Student: The target is a DUF1090 domain-containing protein from Zobellella taiwanensis, with this sequence: MMKMLIKTSVFLLSALSFGALASSNCSGLAGCERKFCELEGQIEQARESGHTHRLAGLTKAQRAARQSCTDEGLRRELADDIRNSEGELADYRADLKAARAAGKQDKVDKYQRKIREEQDELKRLRRQQAGFE

The starting minibinder is: KKKKIYLKLLKEFNDKDYEKNPEALGEAMREFKKHLRKSGHSKSLRRLRRFLKKSNDPHELYVFLYQQIEKVAKKEMKEE

Folding the sequences together gives this model.
């Protein structure tokens, strides 16, 4: 079933591919270098697709990022993100405990899924943190 | 459906000149925030709020917002 937006092909190409499939392969880079690499890939995609407004917005964002990005700033933000993710995980575990006590199975299933998603995100963040070593 | 709003927001990044219309970017942010709250995407909502406390740069918002909307849209597609 195809939506009028051709959403699957456009959306998945722009979102899914850049870290894994791009010829400029950003996966070996960390910090600001990776951020710049990923922005350049998005810019090339917007240019190839003829999305001139998005191209202009991305080009401006690239200039701003090159002026302000530091690896230390990114490392600090990543540490903050890890702490917040750990807090959210703790909150979901408390919610799960409460849902079990209340016998609300639909909420139990919900919070188990949210815990798994948060654990996956935390694992991703910790891999990024290790890349700054 | 819920995913239609996120796909609409992503399309607006292709169709609207946010560089010349920064108010429209703010409106997209507020619409996304509203739907995160309504949908129970509490993790994404906290991340958006934290970003807004740390940054006033509209260029940073532009990149961040697209990425977050895309992440939520992909998550909702998997639930179908």
């Amino acid at each position: 079933m195809m939506k009028m937006l051709i959403k699957t092909s456009v959306f998945l190409l722009s979102a899914l591919s850049f870290g894994a499939l791009a010829s400029s392969n950003c996966s070996g880079l960390a910090g600001c270098e990776r951020k710049f690499c990923e922005l350049e890939g998005q810019i090339e995609q917007a240019r190839e697709s003829g999305h001139t407004h998005r191209l202009a917005g991305l080009t401006k964002a690239q200039r701003a990022a090159r002026q302000s990005c530091t690896d230390e700033g990114l490392r600090r933000e990543l540490a903050d993100d890890i702490r917040n993710s750990e807090g959210e995980l703790a909150d979901y575990r408390a919610d799960l405990k409460a849902a079990r006590a209340a016998g609300k199975q639909d909420k139990v299933d919900k919070y188990q899924r949210k815990i798994r998603e948060e654990q996956d995100e935390l694992k991703r963040l910790r891999r990024q943190q290790a890349g700054f070593e | 459906k819920k995913k239609k709003i996120y796909l609409k927001l992503l399309k607006e990044f292709n169709d609207k000149d946010y560089e010349k219309n920064p108010e429209a970017l703010g409106e997209a942010m507020r619409e996304f925030k509203k739907h995160l709250r309504k949908s129970g995407h509490s993790k994404s909502l906290r991340r958006l709020r934290r970003f807004l406390k740390k940054s006033n740069d509209p260029h940073e918002l532009y990149v961040f917002l697209y990425q977050q909307i895309e992440k939520v849209a992909k998550k909702e597609m998997k639930e179908e």

Tutor: Every structure and outcome here is a computed prediction, and none has been checked by experiment.

Student: The first step makes two swaps in the binder, p.Lys11Glu and p.Tyr62His. What happens?

Tutor: Lys11 has no steady contact, while Tyr62, in the fourth helix, rests against target Gly57 and Leu58. The variant ranks far worse, with no reliable placement on the target. Histidine may cover that nonpolar patch poorly, though either swap could be responsible.

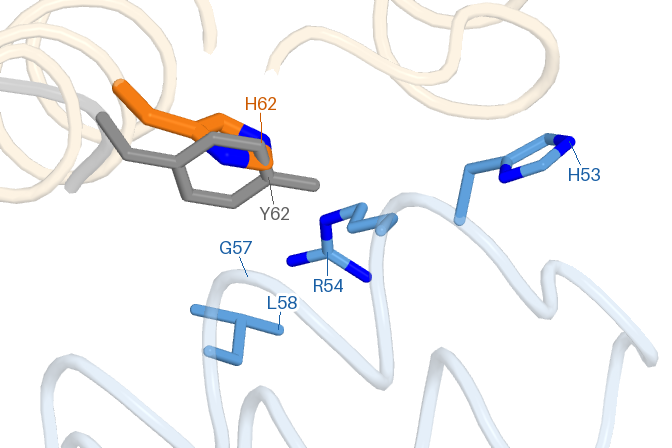
Swap p.Tyr62His near target Gly57 and Leu58, with the old side chain gray, the new one orange and target residues blue. Each close-up shows one of several predicted models, with close polar atoms joined by dashes; the description keeps to bonds found in a majority of the models.

Student: What about p.Lys11Val, p.Glu70Val and p.Lys71Tyr?

Tutor: Lys11 and Glu70 make no lasting contact, and Lys71 sits near the like-charged target Arg124. Predicted binding is much weaker, and the pose becomes uncertain. Removing a repulsion ought to help, so the contacts don't explain this.

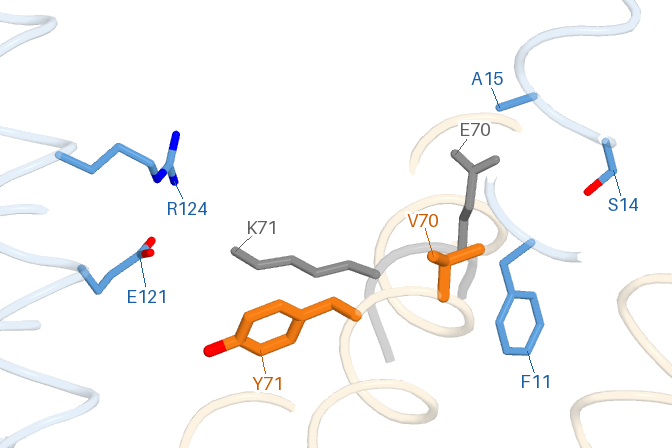
Swaps p.Lys71Tyr and p.Glu70Val, with target Phe11, Glu121 and Arg124.

Student: And p.Lys16Ala with p.Glu70Lys?

Tutor: Lys16, in a loop, only grazes target His53, and Glu70 has no regular partner. The pair is computed to be highly unfavorable, leaving no dependable pose. Such sparse contacts offer no clear cause.

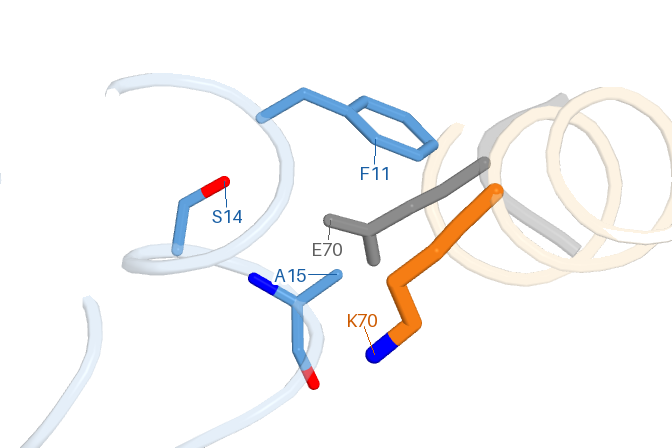
Swap p.Glu70Lys overlaid on the earlier pose, near target Phe11, Ser14 and Ala15.

Student: How do p.Asp15Tyr and p.Tyr62Ser fare?

Tutor: Asp15 brushes target His53, and Tyr62 covers target Gly57 and Leu58. This ranks far worse, without a convincing complex. Glycine leaves room on a helix surface that a ring can fill and serine cannot, which may contribute.

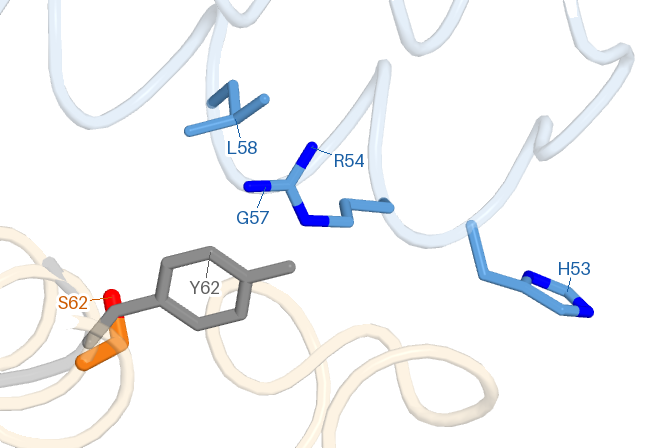
Swap p.Tyr62Ser overlaid on the earlier pose, near target Gly57 and Leu58.

Student: Next come p.Phe13Ile and p.Ser42Asp.

Tutor: Phe13 lightly touches target His53 and Arg54, while Ser42 has no steady contact. Predicted binding is far weaker, and no pose is trustworthy. Perhaps Phe13 supports the binder's fold, or aspartate disfavors the acidic surface facing the third helix.

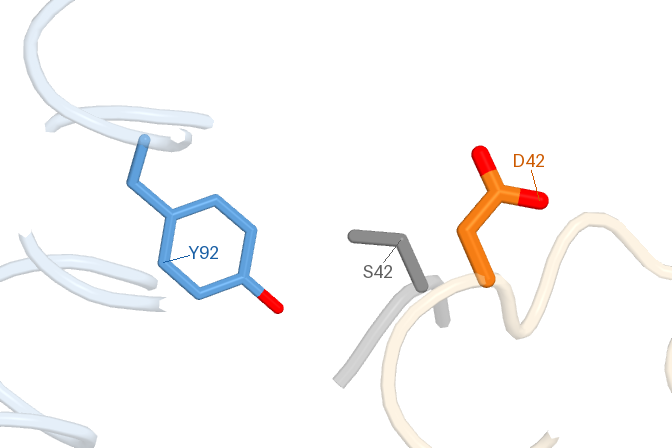
Swap p.Ser42Asp, with target Tyr92.

Student: What do p.Arg46His, p.Lys54Tyr and p.Tyr62Lys do?

Tutor: Arg46 lies against target Glu88, Lys54 just reaches target Glu77 and Asp81, and Tyr62 sits over target Gly57 and Leu58. The result ranks far worse and cannot be placed reliably. Taking positive charge from an acidic surface while adding it at a nonpolar one plausibly hurts both sites.

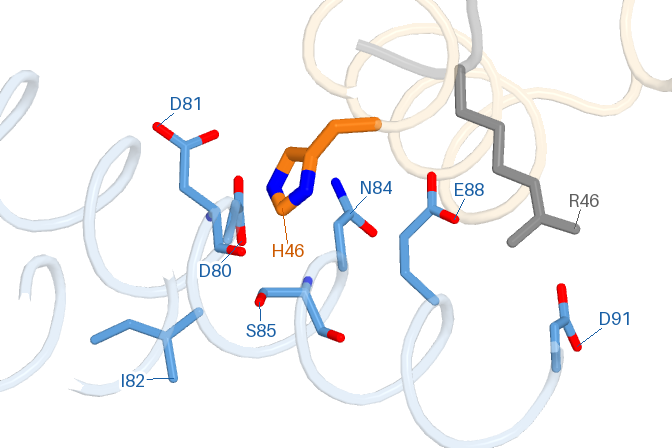
Swap p.Arg46His, with target Asn84 and Glu88.

Student: Then p.Glu19Tyr and p.Lys54Arg?

Tutor: Glu19, in a loop, leans on target Lys60, and Lys54 has only that faint contact with target Glu77 and Asp81. Together the swaps rank better, making this the best design so far. Tyr19 keeps the Lys60 contact, while binder Arg54 packs against both acids and forms salt bridges with them. The pose shifts: binder Ser42 and Arg46 engage target Glu117, and binder Lys43 leaves target Glu121. Arginine's long reach and broad charged tip probably suit the acids, though tyrosine may share the credit.

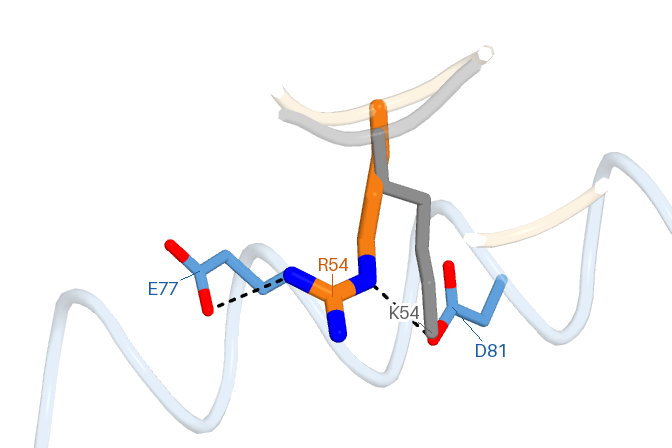
Swap p.Lys54Arg, with the old binder overlaid on the new pose, beside target Glu77 and Asp81.

Student: Building on that, what about p.Asp17Pro and p.Tyr66Leu?

Tutor: Asp17 rests on target His53, and Tyr66 on target Arg54. Predicted binding is stronger, so both swaps carry forward. Pro17 holds the His53 contact, and Leu66 adds target Leu58 to its packing on Arg54. Binder Asn14 and Gln67 gain hydrogen bonds to target Arg54 and Gln42, respectively. Proline may steady the loop, and leucine may fit the nonpolar patch more snugly.

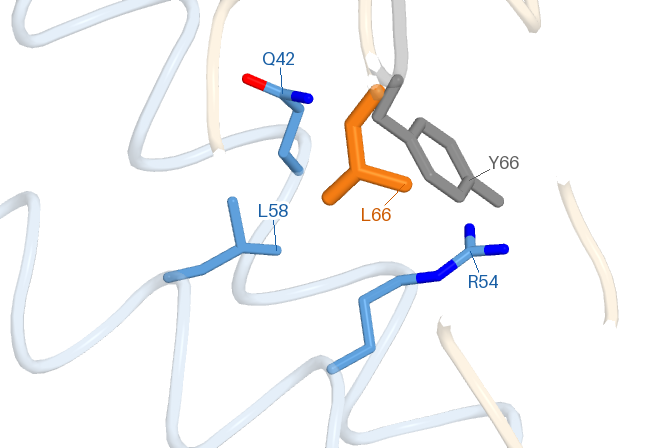
Swap p.Tyr66Leu, with target Gln42, Arg54 and Leu58.

Student: Now p.Phe13Ile, p.Arg54Glu and p.Glu70Asp?

Tutor: Phe13 skims target His53 and Arg54, and Glu70 skims target Gln45. Binder Arg54 forms salt bridges with target Glu77 and Asp81. The combination is computed to be very unfavorable, and the pose is no longer credible. Glutamate facing those acids would turn attraction into repulsion, a likely contributor.

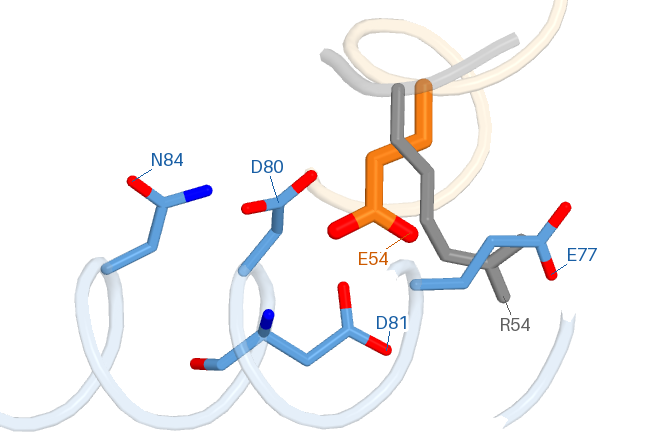
Swap p.Arg54Glu overlaid on the earlier pose, near target Glu77 and Asp81.

Student: What follows from p.Leu10Trp, p.Tyr19Ala and p.Ser42Lys?

Tutor: Leu10's backbone hydrogen-bonds to target Arg54, Tyr19 now lies across target His53, Ala56 and Gly57, and Ser42 grazes target Glu117. This ranks far below the best design so far, with no settled pose. Alanine cannot replace the ring's coverage, and tryptophan may crowd its neighbors.

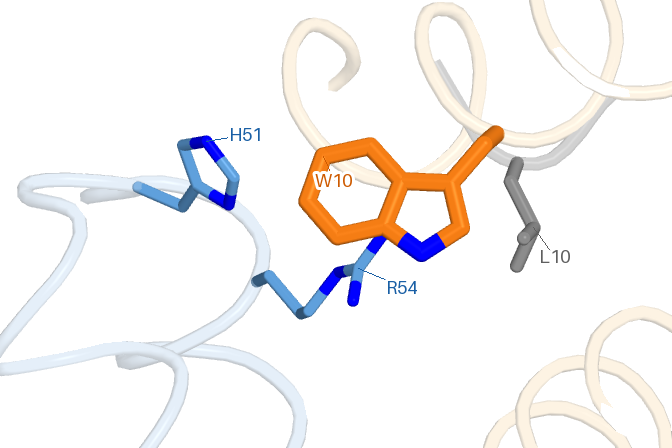
Swap p.Leu10Trp overlaid on the earlier pose, near target His51 and Arg54.

Student: And p.Leu10Lys with p.Asn14Gln?

Tutor: Beside Leu10's backbone bond, Asn14 hydrogen-bonds to target His51 and Arg54. Predicted binding weakens sharply, and the placement is unreliable. Glutamine may be too long for those bonds, while losing leucine could disturb the first helix's packing.

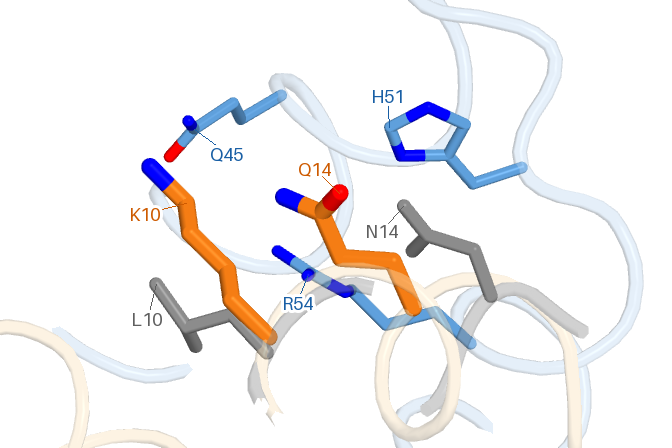
Swaps p.Asn14Gln and p.Leu10Lys overlaid on the earlier pose, near target His51 and Arg54.

Student: How about p.Asp15Glu and p.Pro17Val?

Tutor: Both old residues meet target His53, Asp15 faintly and Pro17 closely. The variant ranks far worse and finds no convincing pose. Valine lacks proline's backbone constraint, which might matter, although the starting design manages with aspartate there.

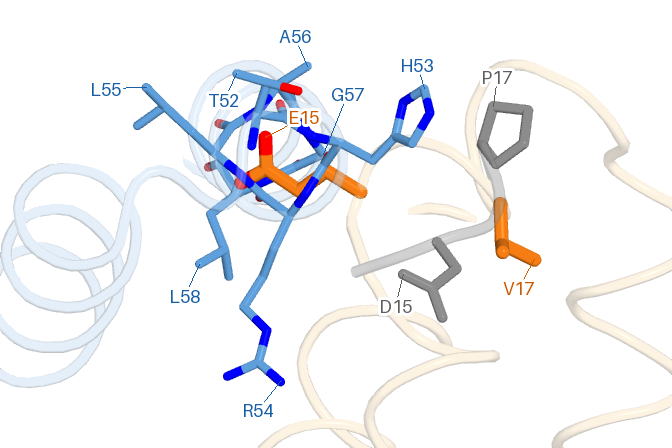
Swaps p.Pro17Val and p.Asp15Glu overlaid on the earlier pose, near target His53.

Student: What of p.Tyr19Phe and p.Arg54Lys?

Tutor: Tyr19 covers target His53, Ala56 and Gly57, and binder Arg54 pairs with target Glu77 and Asp81. Predicted binding is weaker. Phe19 keeps the ring's contacts and adds target Lys60, but Lys54 loses the salt bridges and only brushes Glu77. That suggests arginine's shape matters beyond its charge, though neither swap is tested alone.

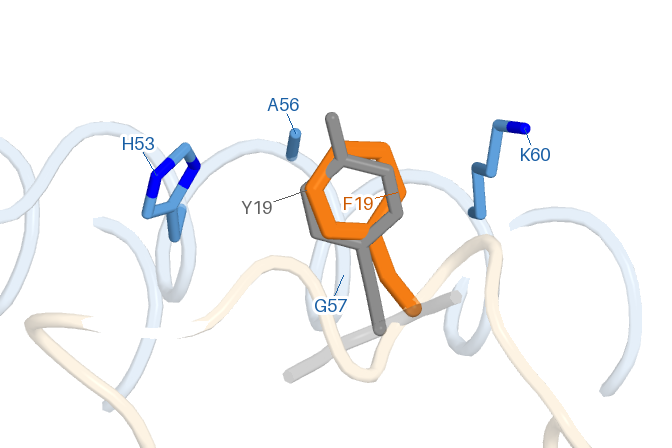
Swap p.Tyr19Phe, with target His53, Ala56, Gly57 and Lys60.

Student: Next are p.Pro17Asn, p.Arg46Tyr and p.Gln67Arg.

Tutor: Pro17 sits on target His53, Arg46 forms salt bridges with target Glu117 and Glu118, and Gln67 packs and hydrogen-bonds with target Gln42. The set is computed to be strongly unfavorable. Asn17 adds a hydrogen bond to His53, and Arg67 keeps only the bond to Gln42. Tyr46 lies against target Asn84 with no salt bridges, and binder Arg50 loses its own to target Glu88 and Glu118. The lost charge pairing probably outweighs the new bond.

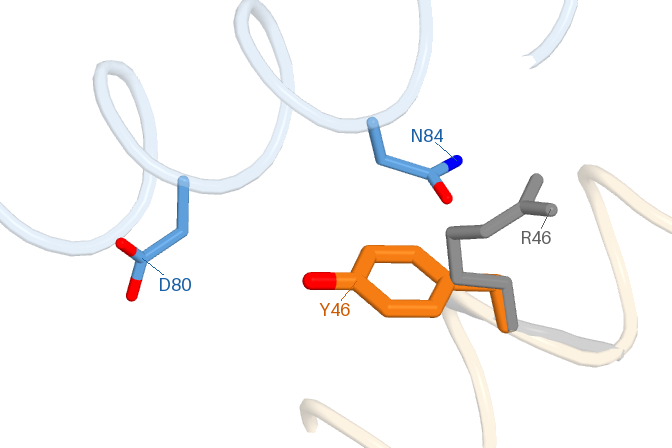
Swap p.Arg46Tyr, with the old binder overlaid on the new pose, beside target Asp80 and Asn84.

Student: And p.Pro17Val together with p.Tyr62His?

Tutor: Pro17 contacts target His53, and Tyr62 contacts target Gly57 and Leu58. The design ranks far worse, its position left uncertain. Both swaps have appeared in poorly ranked variants before, so both are suspect.

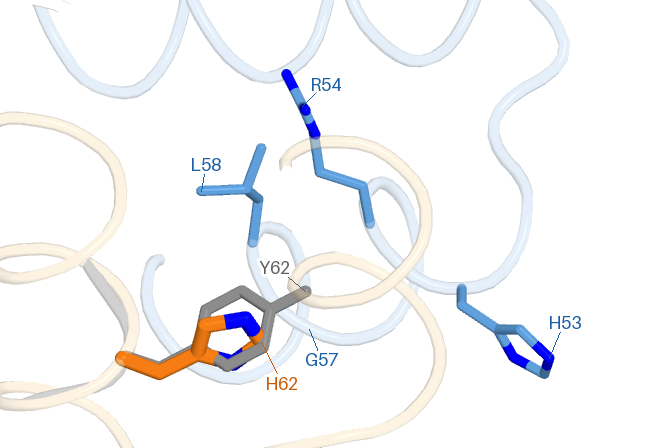
Swap p.Tyr62His overlaid on the earlier pose, near target Gly57 and Leu58.

Student: What happens with p.Arg54Glu and p.His59Gln?

Tutor: Binder Arg54 holds target Glu77 and Asp81, while His59 nestles against target Lys60, Ala61 and Ala64. Predicted binding is much weaker, with no dependable complex. Charge repulsion at binder position 54 could suffice, so this says little about glutamine.

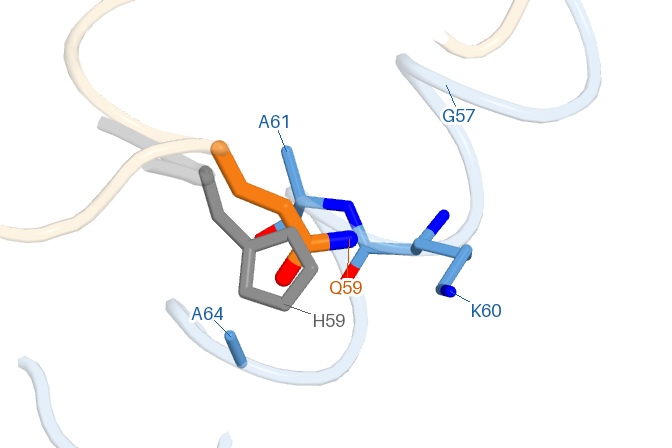
Swap p.His59Gln overlaid on the earlier pose, near target Lys60, Ala61 and Ala64.

Student: Then p.Leu10Glu and p.Val63Thr?

Tutor: Leu10 makes its backbone bond to target Arg54, and Val63 packs against target Leu39. This step ranks far worse. The pose moves, Glu10 has no lasting contact, and Thr63 only skims target Leu39, Leu58 and Ala61. Threonine resembles valine in shape, but its hydroxyl probably suits this greasy patch poorly. Losing Leu10 may also count.

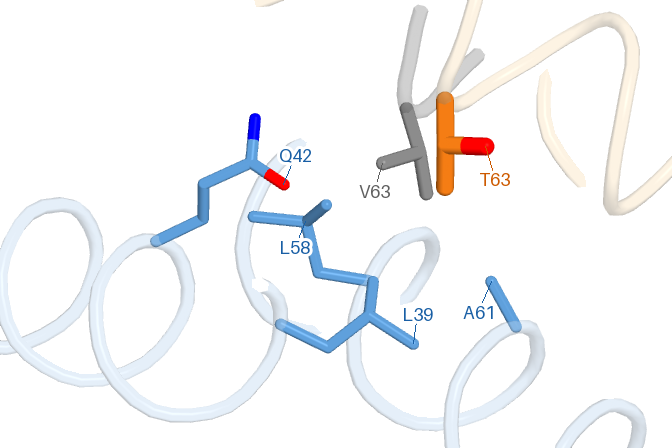
Swap p.Val63Thr, with target Leu39, Leu58 and Ala61.

Student: What about p.Lys33Glu, p.Lys43Val and p.Asn56Lys?

Tutor: None of these residues steadily touches the target in the best design so far. The swaps are computed to be favorable, and all are kept. Glu33 and Lys56 stay out of contact, but Val43 packs against target Glu117 and Glu121, perhaps along their carbon stems. Binder Ser42 and Arg46 gain hydrogen bonds to target Lys114 and Asn84, respectively, and binder Arg50 trades its salt bridge with target Glu88 for one with Asp81. The third helix may seat better, though no single swap can be credited.

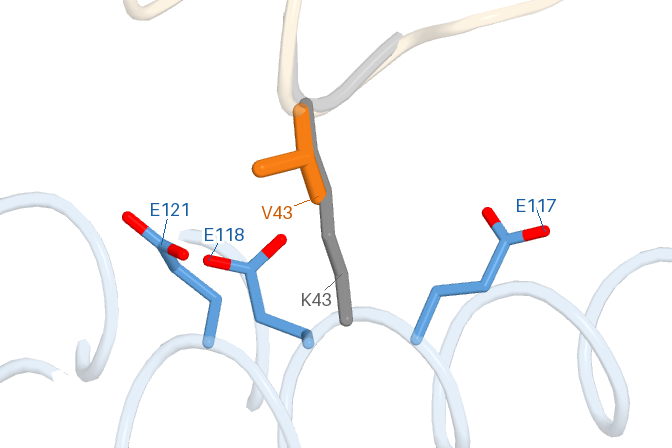
Swap p.Lys43Val, with the old binder overlaid on the new pose, beside target Glu117, Glu118 and Glu121.

Student: And p.Asn14Asp, p.Leu45Ala and p.Met77Lys?

Tutor: Asn14 hydrogen-bonds to target His51 and Arg54, while Leu45 and Met77 have no steady target contact. Predicted binding is far weaker. Asp14 forms a salt bridge with target Arg54 but loses the hydrogen bond to His51, and binder Leu66 slips off target Leu58. Ala45 and Lys77 remain out of contact. Aspartate may fit less well, or losing two nonpolar side chains may loosen the binder's fold.

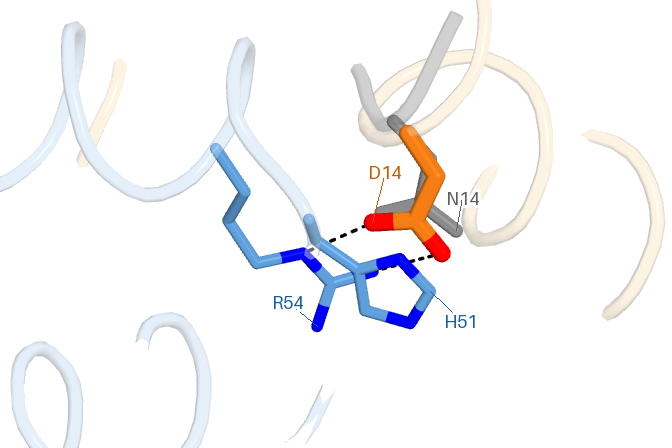
Swap p.Asn14Asp, with target His51 and Arg54.

Student: Which design is best overall?

Tutor: The one carrying p.Asp17Pro, p.Glu19Tyr, p.Lys33Glu, p.Lys43Val, p.Lys54Arg, p.Asn56Lys and p.Tyr66Leu. It ranks far better than the start, and its interface is predicted with confidence: KKKKIYLKLLKEFNDKPYYKNPEALGEAMREFEKHLRKSGHSVSLRRLRRFLKRSKDPHELYVFLLQQIEKVAKKEMKEE

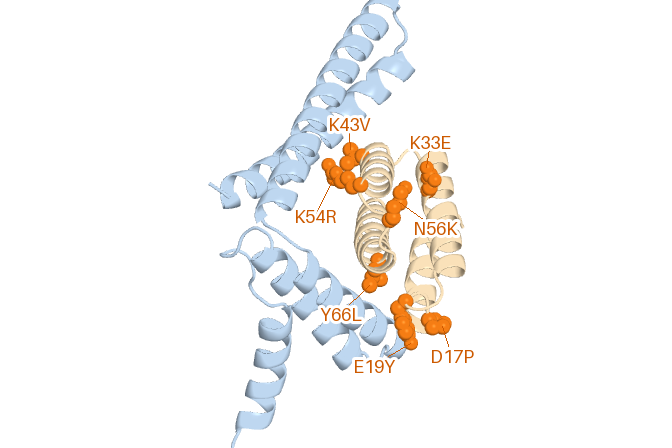
The final complex, with the target pale blue, the binder pale orange and side chains that differ from the start as orange spheres.

Student: So what does this target want from a binder?

Tutor: The predictions favor arginines at binder positions 46, 50 and 54, facing the target's acidic Glu77, Asp81, Glu88 and Glu118, with compact Val43 against Glu117 and Glu121.

They also favor close packing from binder His59, Tyr62, Val63 and Leu66 over the largely nonpolar surface of target Leu39, Gly57, Leu58, Ala61 and Ala64. Binder Gln67 adds a hydrogen bond to target Gln42.

Around target His51, His53 and Arg54, the preferred arrangement has binder Leu10 and Asn14 supplying hydrogen bonds, the former through its backbone, followed by Pro17 and an aromatic ring at 19.

The predictions argue against an acid at binder position 54, losing the charge at 46, small or more polar replacements at 62 and 63, and replacing Leu10 or Asn14. Since every step combines swaps, each preference is an inference, best supported where it recurs, as at binder positions 10, 54 and 62.